The target is a bacterial DUF6935 domain-containing protein.

Target sequence: MELVFEKLPKNLQEMMELEYASLAKPEYAPALYLAAVKAYVEDKEAAYEMIRYLQGPREFTGMDKQFLKDRMCDKADYIVESYFKGSTVQNNYTPTLPYTVSLTENPYSYSVEGYVKLFLRSAGADSERPVVVRLKPSTGQWFLWEQSSVLMGIRIPVAKDPWA

Starting minibinder sequence: SEERLRELKEELEALLERYKARYPGINATIFIFDDGNLNNFSGMVIAEGGTPEELSEFMYKFHRDSFEIVERYKQ

The two are predicted to dock like this:
């Protein structure tokens, strides 16, 4: 499945203008998480508001902030871009527009009631990155349950590789 | 192979037991699915309890460690 962004939302107000912000489908929150992490580069507080919304009942804590700081300290200019269609290590994660996120399922994606496990494709990793969303039954919304792998193990682009 | 898959499951279950001991207020269950092929392996942890900070710490650290374990077995 693919989700398209004509432009990436940079804050919660812009995010709420998108149909994806309804969180009505399991793929919406994972795709929006990429936009929120990108927003972190320019405005950390805006990104915190976006991620807090995407986590819903799972409280956003100082540990969530520390994780973002740790993972983005020297990789902020390419991690998110690596997930968009057209990005490669060799083209320094330069995507084709419009920004397109690819998500996949496996045979077990729906095996645990109330949870869905989806996979994000990064051009910088051999294995797809799992993301788990959890249903809030009273609203029909799918919130982020576990998303930490999205920021893990993405290869540096060729321009930053001293051995390239 | 089935032996490597069994070893992976054992490592993940042992990891969970260590984290449950570290966070005694957290009730956690691991679900492991496979078809005998490491490429079709899937694990998921459901956790509740503890303080919000404890739950966040558990979620990030357990998943960091389990991610590293799984990646070693898939190589």
């Amino acid at each position: 499945m693919e989700l398209v962004f004509e432009k990436l939302p940079k804050n919660l107000q812009e995010m709420m203008e998108l149909e994806y912000a309804s969180l009505a489908k399991p793929e919406y929150a994972p795709a929006l998480y990429l936009a929120a992490v990108k927003a972190y580069v320019e405005d950390k507080e805006a990104a915190y508001e976006m991620i807090r919304y995407l986590q819903g009942p799972r409280e956003f804590t100082g540990m969530d902030k520390q994780f973002l700081k740790d993972r983005m300290c020297d990789k902020a200019d390419y991690i998110v871009e690596s997930y968009f269609k057209g990005s490669t290590v060799q083209n320094n994660y330069t995507p084709t527009l419009p920004y397109t996120v690819s998500l996949t399922e496996n045979p077990y994606s729906y095996s645990v009631e109330g949870y869905v496990k989806l996979f994000l494709r990064s051009a910088g990793a051999d294995s797809e990155r799992p993301v788990v969303v959890r249903l809030k039954p009273s609203t029909g919304q799918w919130f982020l349950w576990e998303q930490s792998s999205v920021l893990m193990g993405i290869r540096i682009p060729v321009a930053k590789d001293p051995w390239a | 192979s089935e032996e490597r898959l069994r070893e992976l499951k054992e490592e993940l279950e042992a990891l969970l037991e260590r984290y449950k001991a570290r966070y005694p207020g957290i009730n956690a269950t691991i679900f492991i699915f496979d078809d005998g092929n490491l490429n079709n392996f899937s694990g998921m942890v459901i956790a509740e309890g503890g303080t919000p900070e404890e739950l966040s710490e558990f979620m990030y650290k357990f998943h960091r460690d389990s991610f590293e374990i799984v990646e070693r077995y898939k190589q």

All structures and binding effects described here are computed predictions, not measurements.

## Step 1: Glu71Thr

The starting design is our first reference, the best design so far. Its Glu71, on the second helix, hydrogen-bonds to target Ser127. How would you rate Glu71Thr for binding?

Prediction: Very harmful, most likely. No reliable bound structure emerges. Threonine is shorter and uncharged, so it may fail to reach Ser127. The reference stays.

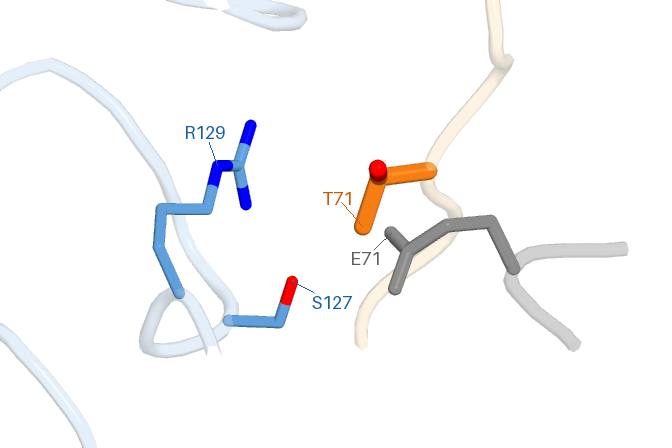
Glu71Thr near target Ser127 and Arg129, with the old side chain gray, the new one orange and target residues blue. Throughout, dashed lines are the polar contacts of just the one model drawn; some don't hold up in repeat predictions, and the text doesn't count them.

## Step 2: Gly43Pro

Gly43, on the binder's second strand, makes a backbone hydrogen bond to target Lys117. Can you order Gly43Pro without worrying about losing binding?

Prediction: No, binding likely drops sharply. Proline restricts a backbone that glycine leaves flexible, but the contacts do not explain why this particular sequence has no convincing fit. The reference is unchanged.

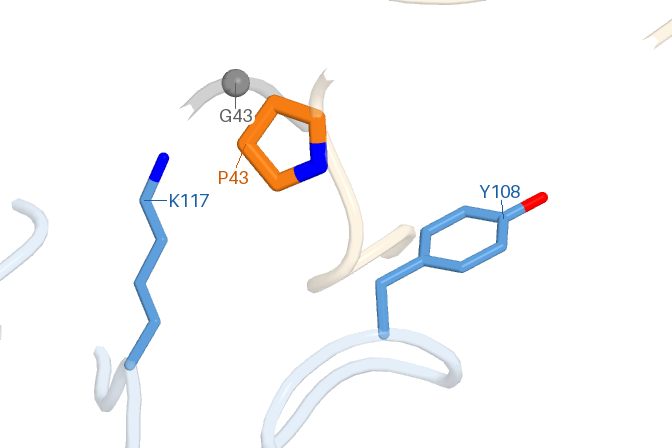
Gly43Pro with target Tyr108 and Lys117.

## Step 3: Phe31Val

Phe31, on the binder's first strand, rests against target Val112. Does Phe31Val impair binding?

Prediction: Yes, severely, and the binder's placement becomes uncertain. Valine is still hydrophobic but probably too small to cover Val112 as the ring does. The mutation is dropped.

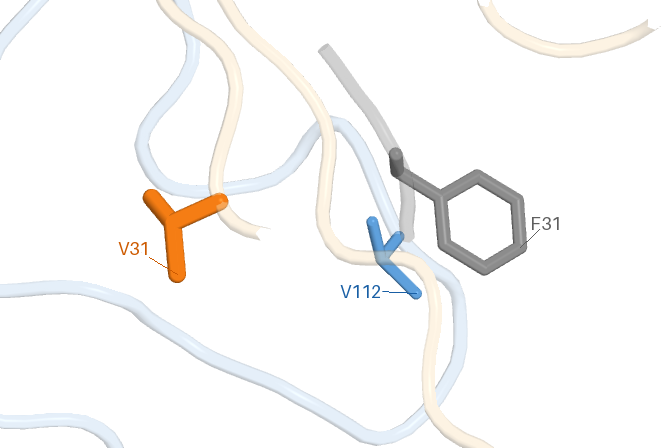
Phe31Val beside target Val112.

## Step 4: Gly43Gln and Glu57Trp

Binder Gly43 bonds through its backbone to target Lys117, while Glu57, on the binder's second helix, grazes target Met63. How would you describe the impact of Gly43Gln with Glu57Trp?

Prediction: Strongly negative, most likely, with no dependable model of the complex. Both mutations add bulk and could crowd the interface, though neither is tested alone. The reference stands.

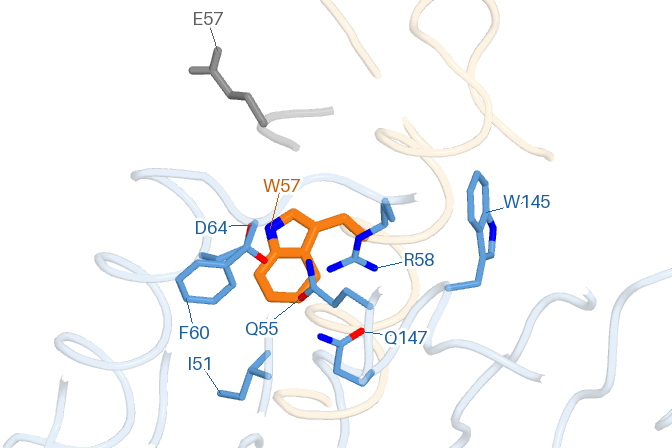
Glu57Trp with target residues including Gln55, Arg58, Asp64 and Trp145.

## Step 5: Ser42Gly and Glu53Tyr

On the binder's second strand, Ser42 lies against target Tyr108; on its second helix, Glu53 brushes target Thr61, Gly62 and Met63. Is Ser42Gly with Glu53Tyr favourable or unfavourable?

Prediction: Very unfavourable. No clear binding arrangement appears. Glycine may loosen the strand and give up the Tyr108 contact, or tyrosine may fit poorly. Neither is kept.

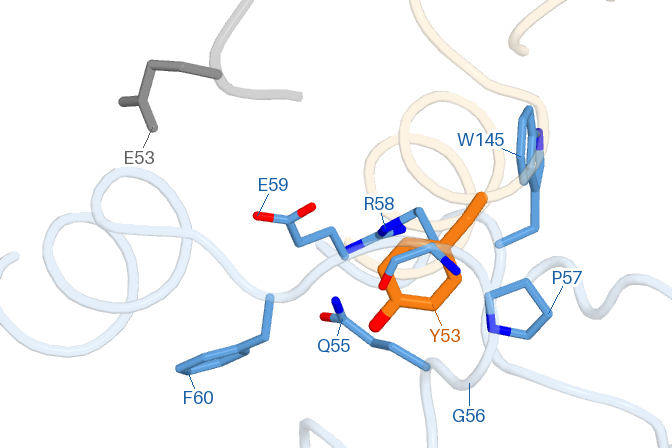
Glu53Tyr with target residues including Gln55, Arg58, Glu59 and Trp145.

## Step 6: Ser42Asp and His63Phe

Binder Ser42 touches target Tyr108, and His63, on the binder's second helix, meets target Glu146. If the binder carried Ser42Asp and His63Phe, would binding get stronger?

Prediction: No, it would weaken greatly, leaving the complex unresolved. A charge pressed against Tyr108 could be costly, but the two effects cannot be separated here. The reference remains.

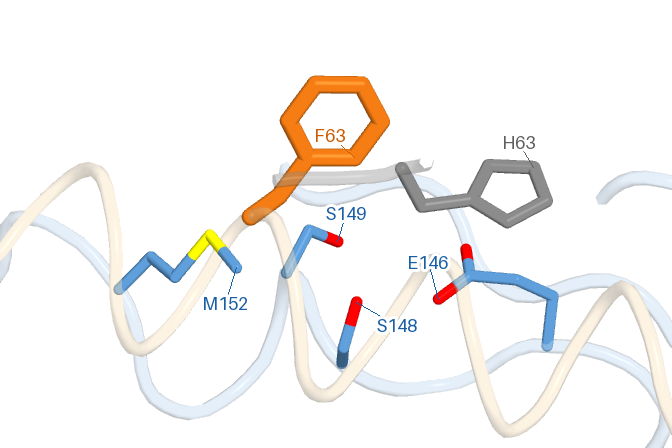
His63Phe with target Glu146, Ser148, Ser149 and Met152.

## Step 7: Met44Ala

Met44, on the binder's second strand, nestles among target Val112, Tyr115, Lys117 and Val132. How would you rate Met44Ala?

Prediction: Very harmful, most likely. The binder cannot be placed reliably. Alanine's lone methyl group is probably too short to reach this largely nonpolar patch. The mutation is set aside.

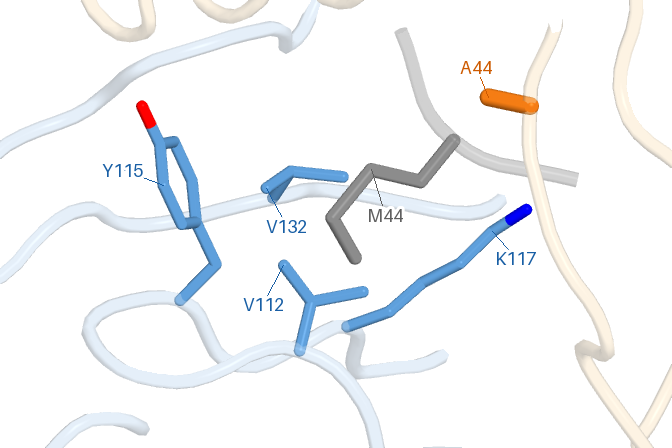
Met44Ala with target Val112, Tyr115, Lys117 and Val132.

## Step 8: Positions 43, 52, 53 and 63

Binder Gly43 bonds to target Lys117. Along the binder's second helix, Pro52 meets target Glu59, Glu53 skims target Thr61 to Met63, and His63 touches target Glu146. Can you order Gly43Asp, Pro52Asn, Glu53Ile and His63Asn together without risking binding?

Prediction: No, binding likely falls steeply. With strand and helix altered at once and no trustworthy structure, the cause stays open. None is carried forward.

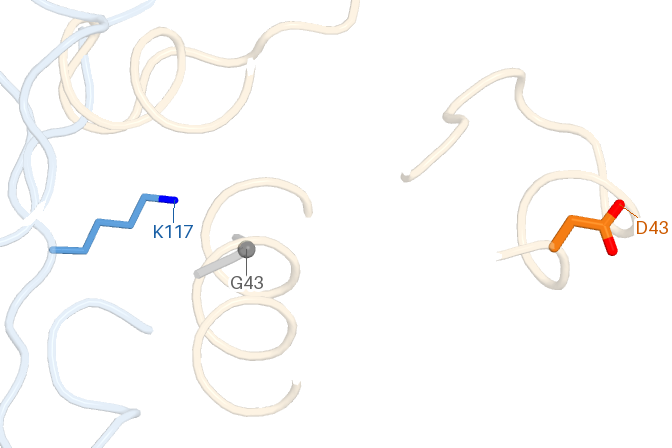
Gly43Asp beside target Lys117.

## Step 9: Positions 34, 60, 67 and 71

Asp34, in a binder loop, makes a backbone hydrogen bond to target Tyr108. On the binder's second helix, Tyr60 contacts target Met63, Asp64, Phe67 and Ser148, hydrogen-bonding to Asp64. Binder Phe67 covers target Arg129, Ser149 and Met152, and binder Glu71 bonds to target Ser127. Do Asp34Trp, Tyr60Ile, Phe67Arg and Glu71Gln together impair binding?

Prediction: Yes, heavily, and no credible complex forms in the model. Removing two well-packed aromatic rings is a plausible cause, though any of the four could contribute. The reference holds.

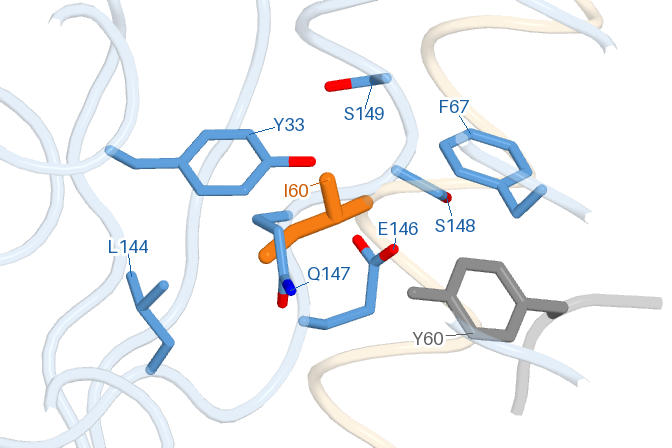
Tyr60Ile with target residues including Phe67, Glu146 and Ser148.

## Step 10: Glu53Asp and Glu71Trp

Binder Glu53 has only glancing contact with target Thr61 to Met63, whereas binder Glu71 hydrogen-bonds to target Ser127. What impact would you expect from Glu53Asp with Glu71Trp?

Prediction: Strongly negative, most likely, with the binding geometry in doubt. As with threonine at position 71, losing the glutamate's bond may matter, although Glu53Asp could share the blame. Both are discarded.

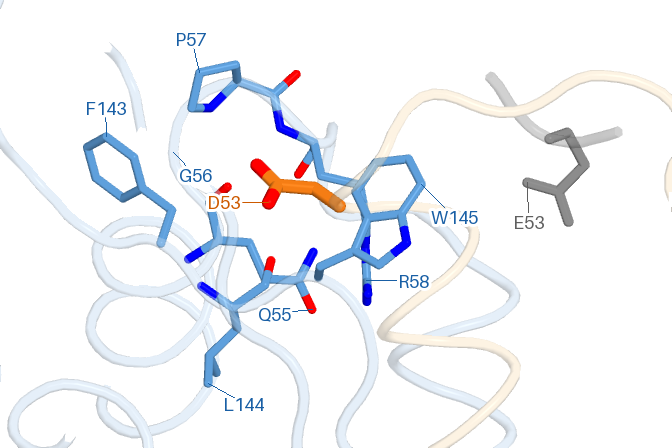
Glu53Asp with target residues including Gln55, Arg58 and Trp145.

## Step 11: Phe33Leu and Ser56His

Phe33, on the binder's first strand, spans target Tyr108, Ser111 and Val112. Ser56, on its second helix, touches target Thr61 and Met63 and hydrogen-bonds to Thr61. Is Phe33Leu with Ser56His favourable or unfavourable?

Prediction: Very unfavourable. Leucine retains only Tyr108. Histidine leaves Thr61, lying against target Met63 and Asp64 and bonding to the latter. Binder Tyr60 loses its own Asp64 bond and its Met63 contact, and binder Met59 parts from target Glu146. Histidine may compete with Tyr60 while leucine covers less surface. The reference stays.

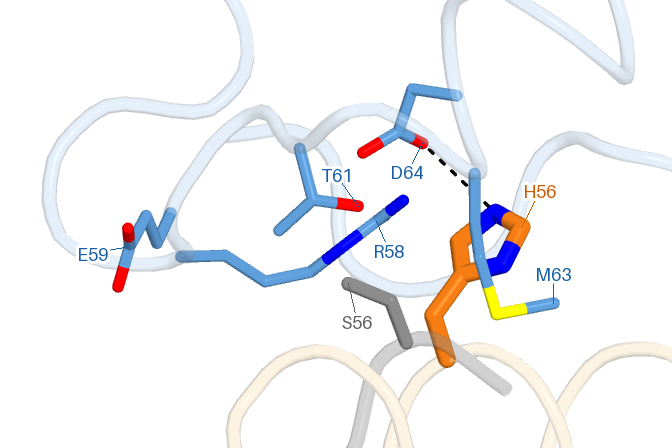
Ser56His with target Arg58, Glu59, Thr61, Met63 and Asp64.

## Step 12: Met44Gln and Pro52Asp

Binder Met44 contacts target Val112, Tyr115, Lys117 and Val132, and binder Pro52 rests on target Glu59. If the binder carried Met44Gln and Pro52Asp, would binding get stronger?

Prediction: Yes, it would get stronger. Glutamine keeps only Val112, aspartate sits against the like-charged Glu59, and binder Ser56 loses target Met63. A new hydrogen bond from binder Ser42 to target Lys117 may compensate, but the contacts explain the gain poorly. Both mutations enter the new reference.

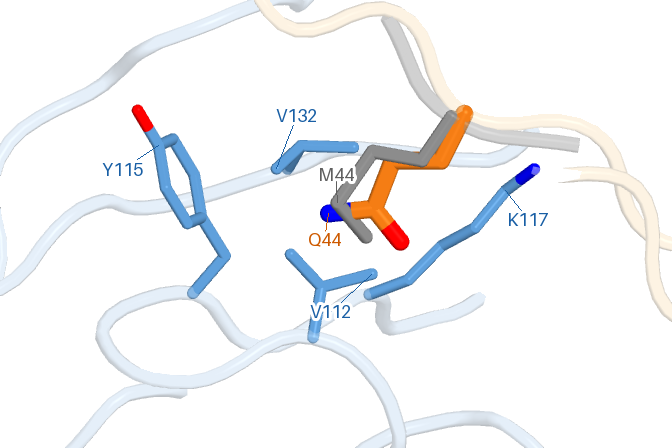
Met44Gln with target Val112, Tyr115, Lys117 and Val132.

## Step 13: Positions 33, 46, 52 and 63

Binder Phe33 covers target Tyr108, Ser111 and Val112, and Ile46, on the binder's second strand, meets target Val112 and Tyr115. Binder Asp52 and His63 touch target Glu59 and Glu146, respectively. How would you rate Phe33Glu, Ile46Leu, Asp52Thr and His63Tyr together?

Prediction: Very harmful, most likely. No well-defined complex results. Replacing a packed ring with a carboxylate at position 33 is one suspect among the four. The step 12 design remains the reference.

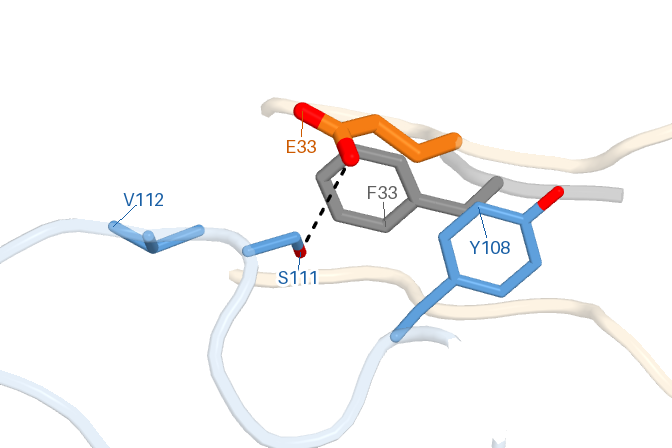
Phe33Glu with target Tyr108, Ser111 and Val112.

## Step 14: Phe67Ile

Binder Phe67 lies across target Arg129, Ser149 and Met152. Can you order Phe67Ile without worrying about losing binding?

Prediction: No, binding likely drops sharply, and the fit becomes uncertain. A flat ring can lie along arginine and methionine side chains in a way that branched isoleucine probably cannot. The reference keeps phenylalanine.

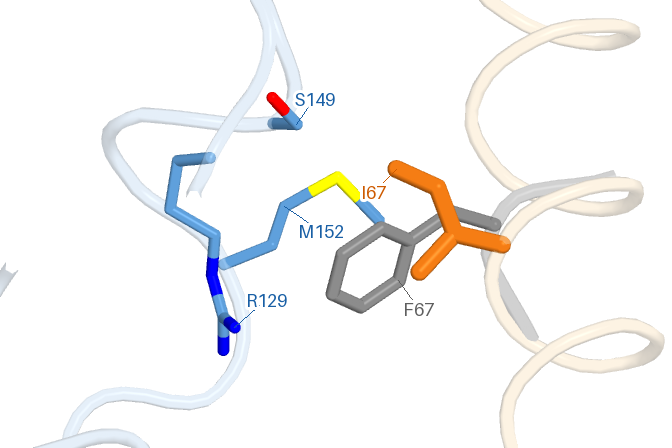
Phe67Ile with target Arg129, Ser149 and Met152.

## Step 15: Gly43Pro

Binder Gly43, now next to Gln44, still makes its backbone hydrogen bond to target Lys117. Does Gly43Pro impair binding?

Prediction: No, it improves binding and joins the reference. The Lys117 bond survives, presumably through the carbonyl, since proline has no backbone NH. The same mutation fares far worse in step 2, and the backgrounds differ only at positions 44 and 52. Proline's rigidity may therefore help only when the surrounding sequence accommodates it.

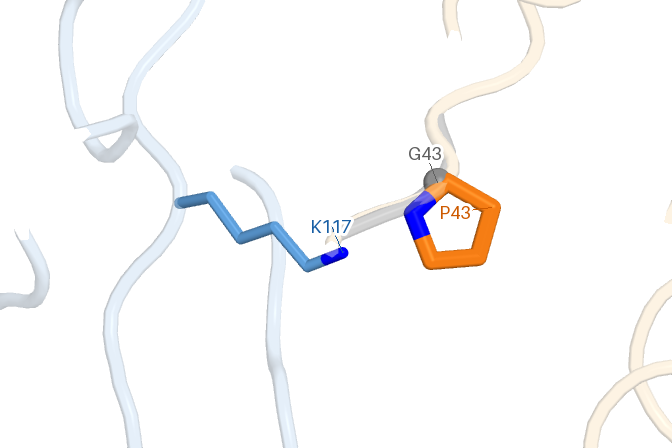
Gly43Pro beside target Lys117.

## Step 16: Positions 44, 59, 63 and 66

Binder Gln44 touches target Val112. On the binder's second helix, Met59 meets target Trp145 and Glu146, His63 also meets Glu146, and Ser66 has no lasting partner. How would you describe the impact of Gln44Met, Met59His, His63Phe and Ser66Glu together?

Prediction: Positive, most likely, and all four enter the reference. Binder Met44 reaches target Val112, Lys117 and Val132. Binder His59 leans on target Arg58 and hydrogen-bonds to Glu146 and the Trp145 backbone. Binder Phe63 keeps the Glu146 contact, while Glu66 finds no steady partner.

Elsewhere, binder Glu48 gains a salt bridge to target Arg134, binder Ser56 and Glu57 settle against target Met63, and binder Ser42 loses its Lys117 bond. Fuller packing and new polar bonds plausibly explain the gain, but no single mutation can claim it.

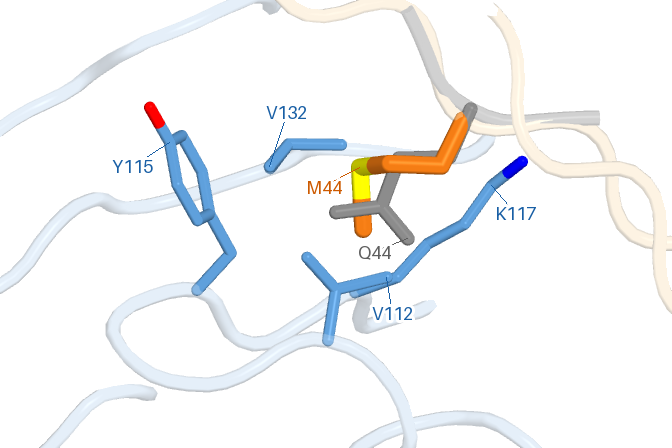
Gln44Met with target Val112, Tyr115, Lys117 and Val132.

## Step 17: Positions 52, 53, 57 and 60

Binder Asp52 adjoins target Glu59, Glu53 grazes target Thr61 and Gly62, and Glu57 touches target Met63. Binder Tyr60 sits among target Met63, Asp64, Phe67 and Ser148, bonding to Asp64. Are Asp52Glu, Glu53Phe, Glu57Thr and Tyr60Ala jointly favourable or unfavourable?

Prediction: Very unfavourable, with no reliable bound structure. Alanine offers neither tyrosine's ring nor its hydroxyl, a likely cause, though not an isolated one. None is kept.

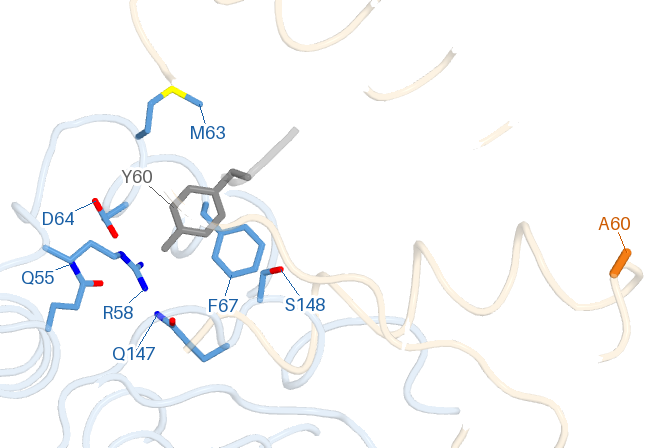
Tyr60Ala with target residues including Met63, Asp64, Phe67 and Ser148.

## What this target wants

The best design comes from step 16 and is predicted to bind far better than the start. It carries Gly43Pro, Pro52Asp, Met59His, His63Phe and Ser66Glu, with Met44 restored.

Final sequence: SEERLRELKEELEALLERYKARYPGINATIFIFDDGNLNNFSPMVIAEGGTDEELSEFHYKFFRDEFEIVERYKQ

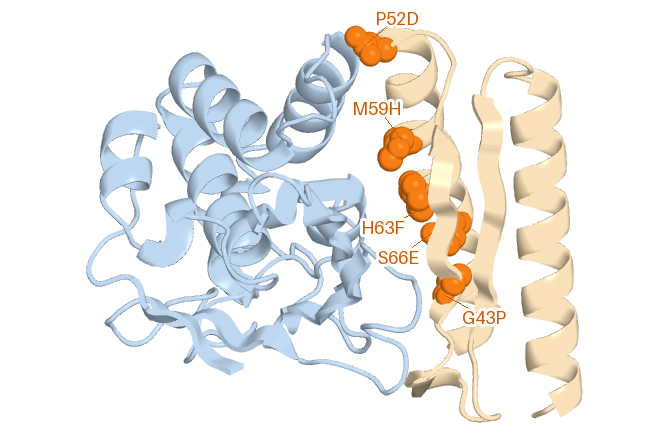
The final complex, with the target pale blue, the binder pale orange and side chains that differ from the start as orange spheres.

On the binder's strands, the predictions favour substantial nonpolar side chains: Phe31, Phe33, Met44 and Ile46 cover the target patch around Tyr108, Val112 and Tyr115. Glutamine also serves at position 44 alongside Asp52. Backbone hydrogen bonds from binder positions 34, 35, 43 and 45 engage target Tyr108, Lys117 and Trp145, and binder Glu48 pairs with target Arg134.

On the binder's second helix, they favour aromatic rings at Tyr60 and Phe67, with hydrogen bonds from Ser56 to target Thr61, His59 to target Trp145 and Glu146, and Glu71 to target Ser127.

Single mutations argue most directly against shrinking binder Phe31, Phe67 or Glu71, or cutting Met44 to alanine. The evidence against replacing Phe33, Ser42, Ser56 or Tyr60 comes only from combinations. Proline at position 43 is favoured in one background and strongly disfavoured in another, so judge it within the sequence that will carry it.